A minibinder for a nuclear transport factor 2 family protein

The target was a nuclear transport factor 2 family protein from the Terrabacteria group.

Target sequence: MTAEEMRDCIRQAAQACREKDAIAFSRLFLPDAEVVLSNGACLVGRAEIARVTAAYFERCGEIAIAIHHIVVEGNSAVVEWSWQEGTLTENAIAIDFRSGAIAAWREYRR

Starting binder sequence: MEKIIEEFKKAGFKVENYFIDGNMVDIYLDGAIFIIKNKKKDDPELDEEQEFKLIGIADTDDKLDEKRLSAKTLREVIEKAKEFVKENQ

The two are predicted to dock like this:
Amino acid sequence: MTAEEMRDCIRQAAQACREKDAIAFSRLFLPDAEVVLSNGACLVGRAEIARVTAAYFERCGEIAIAIHHIVVEGNSAVVEWSWQEGTLTENAIAIDFRSGAIAAWREYRR
Amino acid sequence: MEKIIEEFKKAGFKVENYFIDGNMVDIYLDGAIFIIKNKKKDDPELDEEQEFKLIGIADTDDKLDEKRLSAKTLREVIEKAKEFVKENQ
Repeated sequence: MTAEEMRDCIRQAAQACREKDAIAFSRLFLPDAEVVLSNGACLVGRAEIARVTAAYFERCGEIAIAIHHIVVEGNSAVVEWSWQEGTLTENAIAIDFRSGAIAAWREYRR
Repeated sequence: MEKIIEEFKKAGFKVENYFIDGNMVDIYLDGAIFIIKNKKKDDPELDEEQEFKLIGIADTDDKLDEKRLSAKTLREVIEKAKEFVKENQ
């Protein structure tokens, strides 16, 4: 993937979250992708990512996201974004890409 | 929400796992996942009029599918779950 394709994928991930579209979000991932949440929980496989995301979107309030930085190197990126859902959190997300899609997504929350 | 799990089992679904969280339940079936929310009552009777929302999720090698459905009774939830599983086999 080009650097701009990786940036576009991250922007699409943010937009899917704003729209609470768990399927649009999860389609950005490989079938065998893994997510590590800030609490250390690990989601293995796109079906599990979709389930957890859909369940979360059904319970949460309105989501606002501000992307501050996207740093791309090779086939990896780090995004810094603010997540507003009543409470504001600051997040860094390390993302590895493979075969044109997200292979790994690791969240670090402040 | 235990009644919902019982009725899925009675209907012949192989419930592999489930998670109950307030008025919502996640049900893992062979080949599909359902997220079910009931706004009116925790453990309704099969034909009792309720306000259900359900989300079906299936992921095959080539495709991730979702279907969002509404139902007025637990019987209708079961019927719609059967249709979704059939569509994704």

All structures, and all verdicts on whether binding rose, fell or held steady, were computed rather than measured.

The first variant combined the binder substitutions A58S and D65E, which were predicted to help binding. Position 58, on strand 4, made no lasting contact as either alanine or serine. On strand 5, D65 had grazed the target's I23 and R27, and the longer glutamate had no consistent partner. These contacts did not explain the gain. Both substitutions were carried forward.

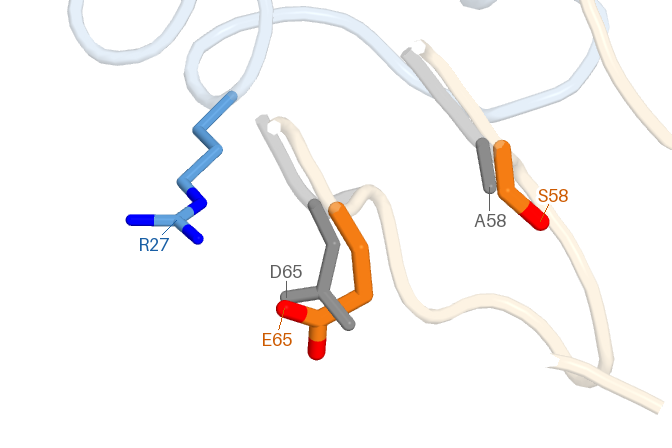
D65E and A58S with the target's R27, showing old side chains in gray, new ones in orange and target residues in blue. Throughout, dashed lines are the polar contacts of just the one model drawn; some don't hold up in repeat predictions, and the text doesn't count them.

With E66K, the modelled complex appeared far less stable than that of the best design so far. The strand 5 glutamate had rested against the target's I23, whereas the lysine variant could not be placed reliably. A positive charge may have been unwelcome near this arginine-rich surface.

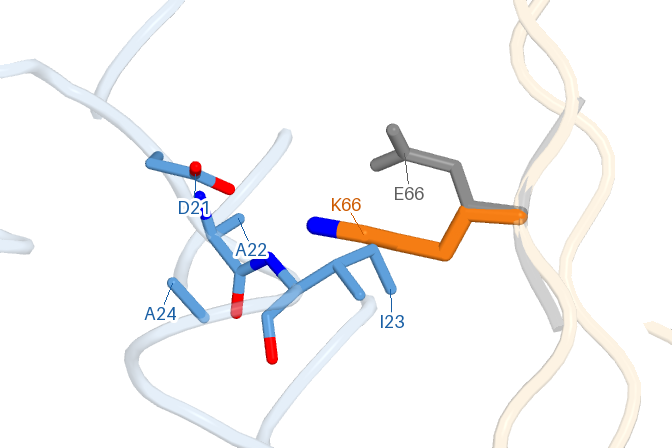
E66K overlaid on the earlier pose, with target residues D21, A22, I23 and A24.

Given I33L and D62L, the next variant was expected to fall far short in binding. On strand 3, I33 had touched the target's A47 and R51, but leucine reached only R51. Loop position 62 kept its contact with the target's P31 and its backbone hydrogen bond to R46. Nearby, the binder's Y28 lost hydrogen bonds to the target's E48 and R51, and the binder's D26 moved its salt bridge from R51 to R59. Leucine's different branching at 33 may have unsettled this network, though neither substitution was tested alone.

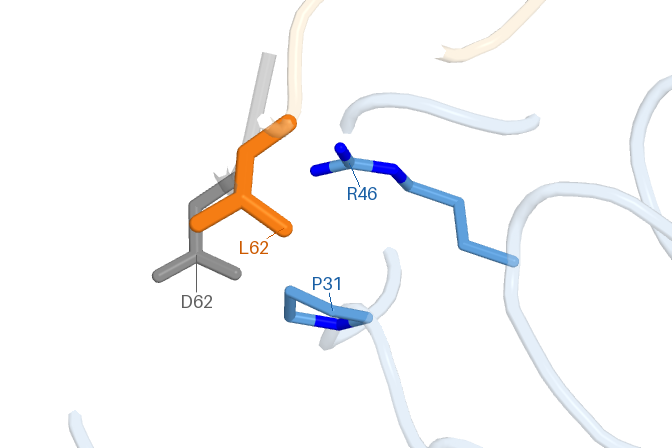
D62L with the target's P31 and R46.

Following D26W and R68H, the binder was predicted to bind much more weakly. D26 on strand 2 had formed a salt bridge with the target's R51, and R68 on strand 5 another with its E58. No dependable arrangement emerged, and neither bulky tryptophan nor short, mostly neutral histidine was likely to replace a charge pair.

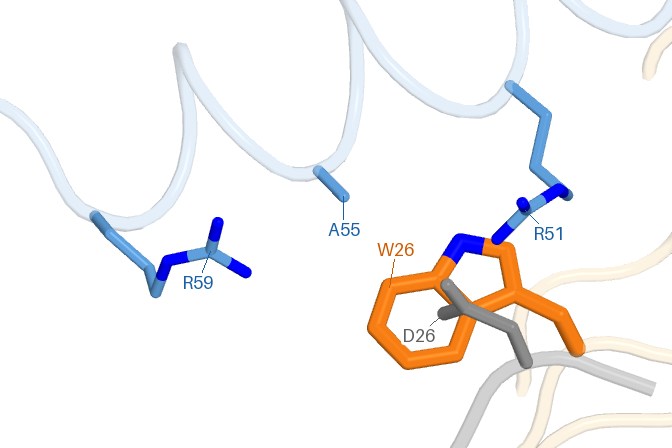
D26W with the target's R51, A55 and R59.

For K37R, computed affinity was lower than for the best design so far. Both lysine and arginine on strand 3 formed a salt bridge with the target's E58 and a hydrogen bond to its backbone. The binder's Y28, however, lost its hydrogen bond to the target's E48, so the cost may have been indirect.

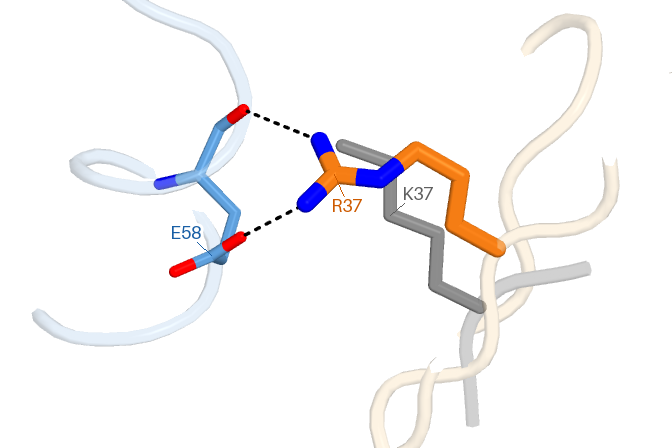
K37R with the target's E58.

Predicted affinity increased after K63T. This strand 5 position only brushed the target's R46, before and after. Removing a positive charge beside an arginine plausibly eased repulsion, and the threonine was kept.

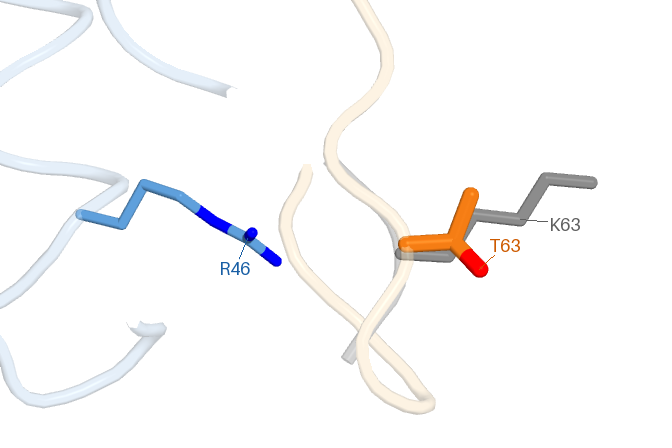
K63T with the target's R46.

M24S was evaluated next and hurt predicted binding badly. The strand 2 methionine had lain across the target's A55, E58 and R59, while serine scarcely reached R59. The binder's F19 also lost contact with the target's R51. A small polar group apparently could not cover the surface that the long nonpolar side chain had.

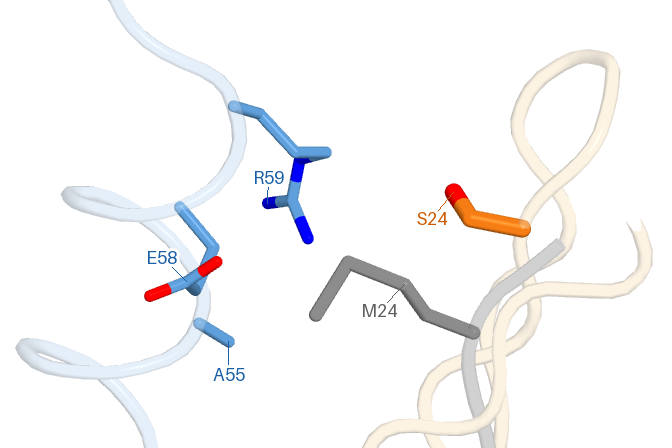
M24S with the target's A55, E58 and R59.

Carrying D26F and I57T, the complex looked much less stable in the prediction. Phenylalanine removed the charge that had paired with the target's R51, and threonine put a hydroxyl on strand 4 where isoleucine had nestled against the target's A50 and R51. Either could have contributed, and the new contacts were uncertain.

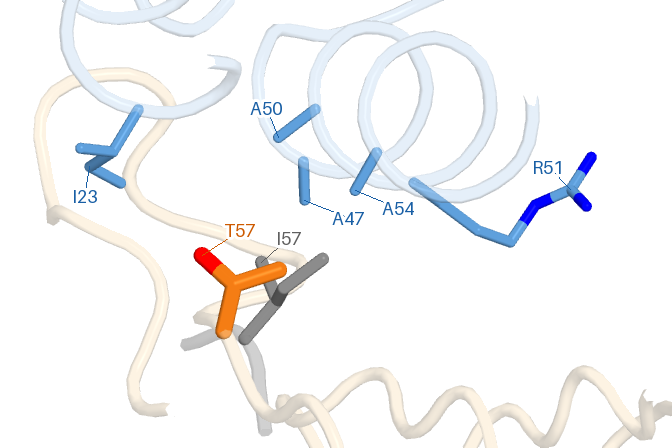
I57T overlaid on the earlier pose, with the target's A47, A50, R51 and A54.

A variant with F19K, D26M, T63K and V77I was expected to trail the best design so far by a wide margin. On strand 1, F19 had leaned on the target's R51, and lysine found no regular partner. M26 touched the target's A55 instead of bridging to R51. K63 restored a positive charge near the target's R46, while position 77, on helix 2, stayed out of the interface. The binder's I35 also lost touch with R51, suggesting a loosened hold on that arginine.

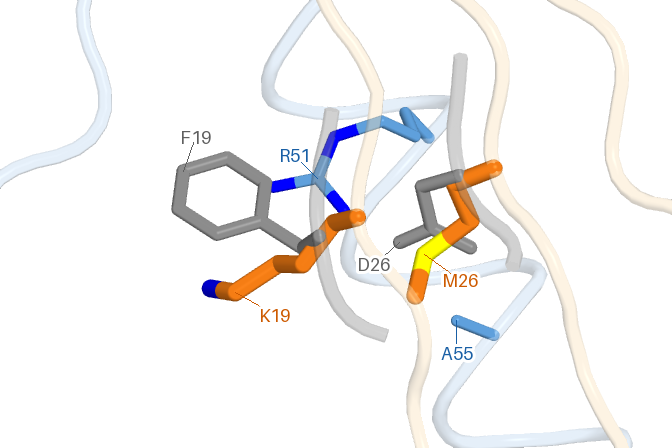
D26M and F19K with the target's R51 and A55.

After D21A, M24Q, I35E and K37M, modelled binding was far weaker. The substitutions removed salt bridges from the binder's D21 (strand 1) and K37 to the target's R59 and E58, respectively. They also made position 24 polar and put a charge on strand 3, where I35 had covered the target's R51, A54 and A55. No convincing complex resulted, and the effects could not be separated.

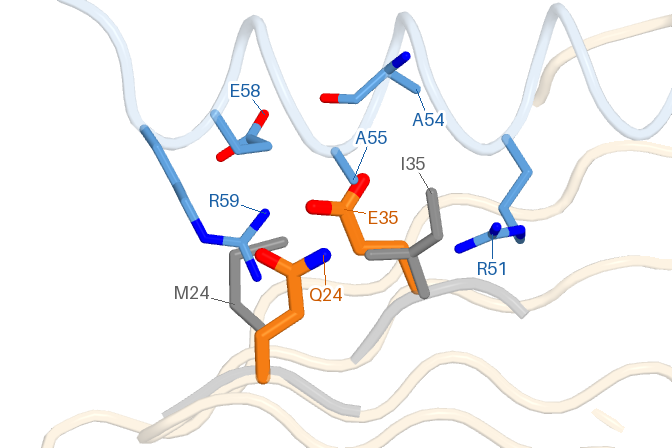
I35E and M24Q overlaid on the earlier pose, with the target's R51, A54, A55, E58 and R59.

For F19A, I33V, L64V and R68M together, predicted affinity was much lower. L64 on strand 5 had sat among the target's I23, S26, R27, R46 and A50, a niche that valine may have been too short to fill. Two side chains flanking the target's R51 also shrank, and methionine could not form a salt bridge with its E58. The binder's placement was unresolved.

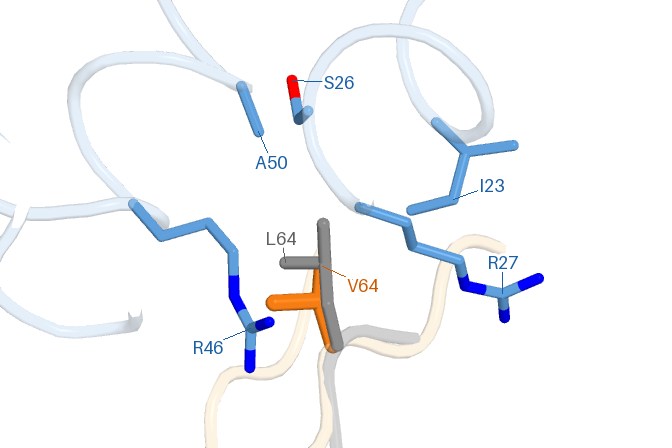
L64V overlaid on the earlier pose, with the target's I23, S26, R27, R46 and A50.

Computed affinity decreased sharply following D21F. The ring still lay against the target's R59, but the aspartate's salt bridge was gone. The binder's F19 and Y28 also lost their respective contacts with the target's R51 and E48. In this setting, aromatic packing seemed not to make up for those losses.

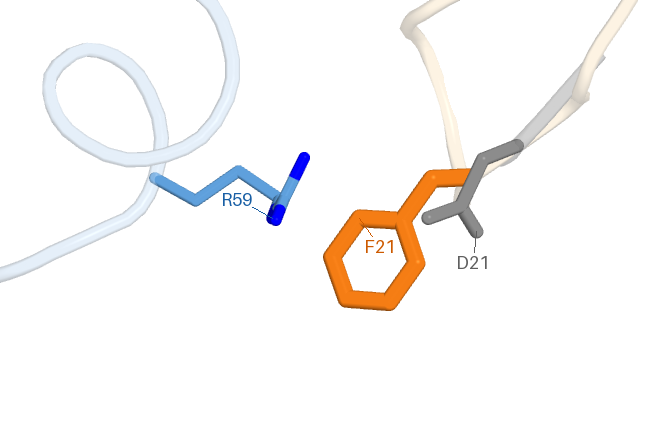
D21F with the target's R59.

E66N was predicted to hurt binding severely. Glutamate had contacted the target's I23, and the shorter, neutral asparagine left no trustworthy model of the complex. Since lysine had also fared poorly, glutamate's charge, shape or both probably mattered.

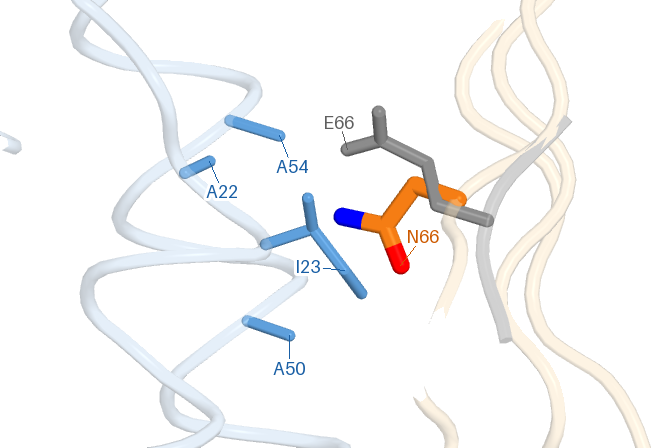
E66N overlaid on the earlier pose, with the target's A22, I23, A50 and A54.

With M24I, D26N, I35A and L64F, the computed complex appeared far less stable. Asparagine removed the charge facing the target's R51, positions 24 and 35 lost reach toward its A55, and phenylalanine may have crowded the niche between its I23 and A50. These remained inferences, because the binding geometry was unclear.

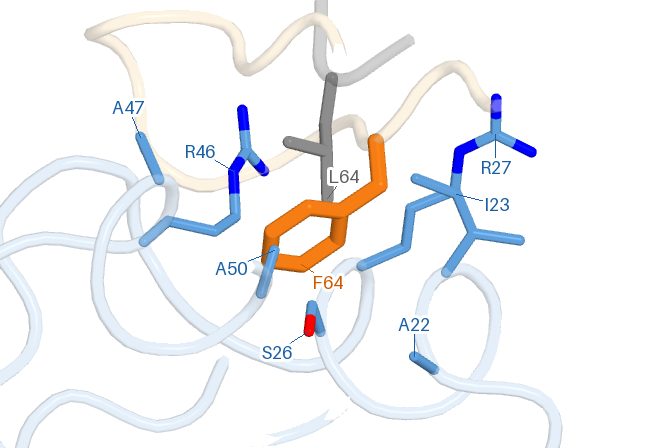
L64F overlaid on the earlier pose, with target residues including I23, S26, R27, R46 and A50.

Given F19E and E66D, the binder was expected to fall far below the best design so far. Glutamate replaced the ring beside the target's R51, and aspartate shortened the side chain touching its I23. Neither new residue could be located reliably. Negative charge alone was apparently insufficient at one or both sites.

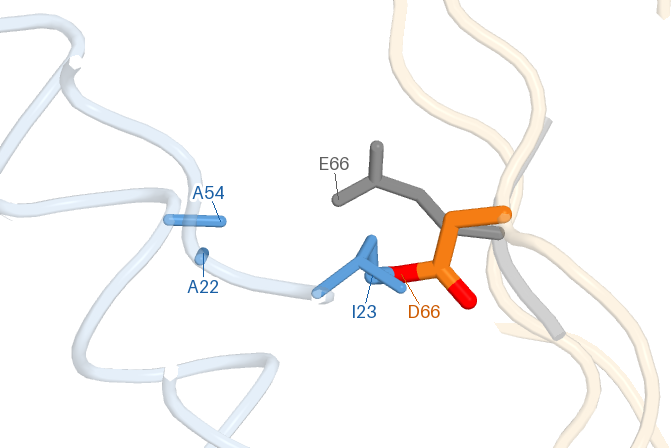
E66D with the target's A22, I23 and A54.

Following I35S and D59E, the design was predicted to bind far more weakly. Serine gave up nonpolar bulk over the target's A54 and A55. On strand 4, D59 had paired with the target's R46 and touched A47, and glutamate preserved the charge but altered the reach. With no settled structure, neither could be singled out.

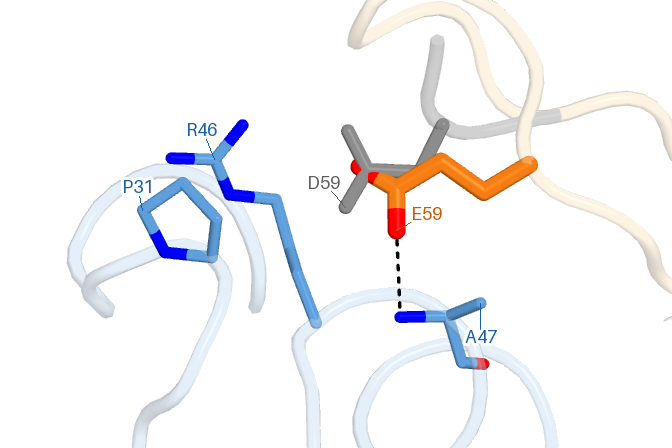
D59E with the target's P31, R46 and A47.

The variant bearing M24I, I35T, L64I and E65Q had much lower modelled affinity. E65 had only skimmed the target, but M24 and I35 had covered its A55, and L64 had filled the niche by its I23. The new contacts could not be established. Even these modest changes in branching and polarity may have spoiled the fit.

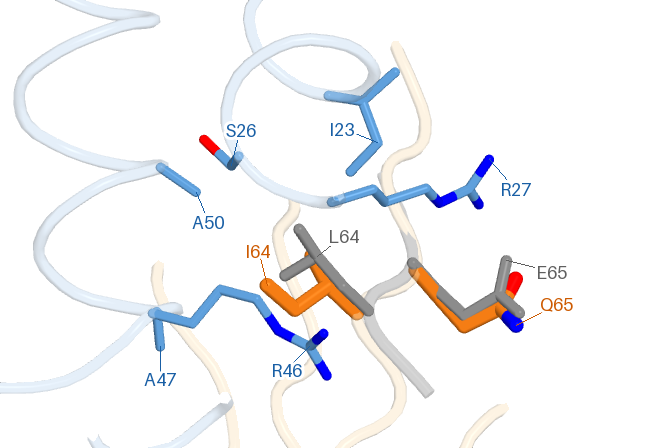
L64I and E65Q overlaid on the earlier pose, with target residues including I23, R27, R46 and A50.

Predicted affinity dropped steeply after D26F, I55F, D59E and E65A. The partners of the target's R51 and R46 were both altered, a ring replaced the strand 4 isoleucine lying against its E58, and peripheral position 65 lost its charge. Disrupted salt bridges and crowding were both plausible causes, but no reliable pose distinguished them.

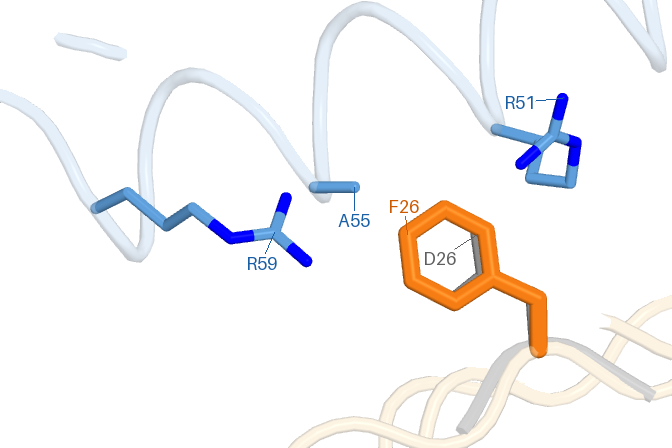
D26F overlaid on the earlier pose, with the target's R51, A55 and R59.

K9E, D21F, A32N and F34V were evaluated together and helped predicted binding. Position 9, on helix 1, remained outside the interface, and F21 again touched the target's R59 without a salt bridge. Two positions that had lacked regular contacts now reached the target: loop residue N32 grazed its A47 and R51, and V34 on strand 3 pressed against its R51 and A55.

The binder also shifted on the target. Its E16 gained a salt bridge to the target's R51, its D26 paired with R59, and its Y28 met V52, while its F19 left R51 and its M24 left A55 and E58. D26 may thus have taken over the job of D21, which would explain why D21F was tolerated here but costly alone. No single substitution could be credited, and all four were kept.

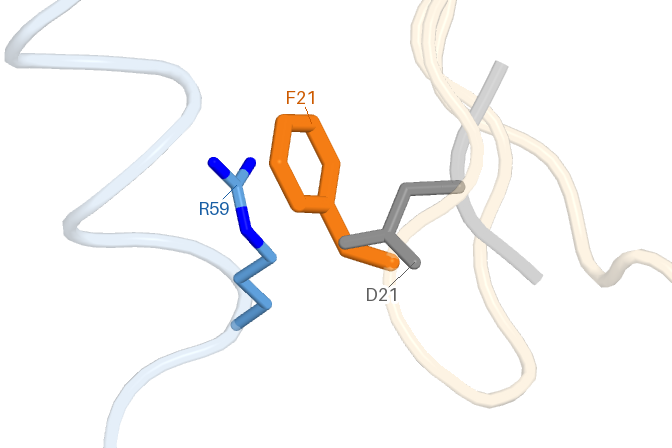
D21F with the target's R59, with the old binder overlaid on the new pose.

This variant was the best overall. It carried K9E, D21F, A32N, F34V, A58S, K63T and D65E, had a confidently modelled interface, and was predicted to bind far better than the starting design.

Final binder sequence: MEKIIEEFEKAGFKVENYFIFGNMVDIYLDGNIVIIKNKKKDDPELDEEQEFKLIGISDTDDTLEEKRLSAKTLREVIEKAKEFVKENQ

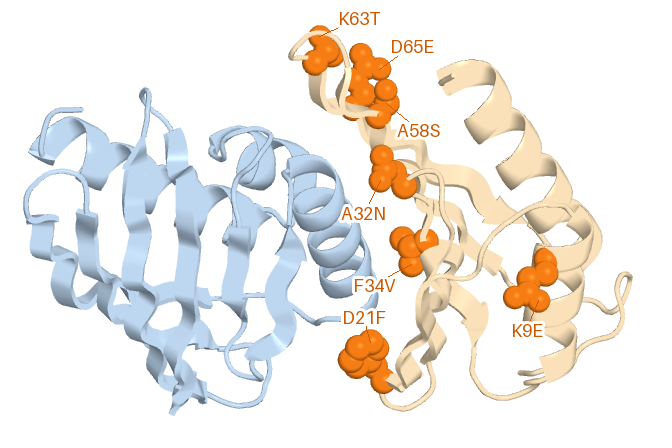
The whole final complex, with the target in pale blue, the binder in pale orange and side chains that differ from the start as orange spheres.

The predictions favored a binder sheet that laid nonpolar side chains over the target's helices and surrounded them with complementary charges. In the final pose, the binder's Y28, V34, I36, I55 and I57 covered the alanine-rich stretch from the target's A47 to E58, and its F21 met R59. The binder's acidic E16, D26 and D59 paired with the target's R51, R59 and R46, respectively, and its basic K53 and R68 with E58. The backbone of the binder's L29 and I33 also hydrogen-bonded to R51. On strand 5, the favored residues were leucine at 64, in the niche between the target's helices, and glutamate at 66, against the target's I23. Threonine was preferred to lysine at 63.

The predictions argued against replacing the binder's E66, or removing a salt bridge without supplying another partner. Shrinking packing residues or making them polar was also generally disfavored, although only M24S showed this in isolation. Those warnings came from the earlier pose, and as D21F showed, a substitution that was costly alone could still belong to a better combination.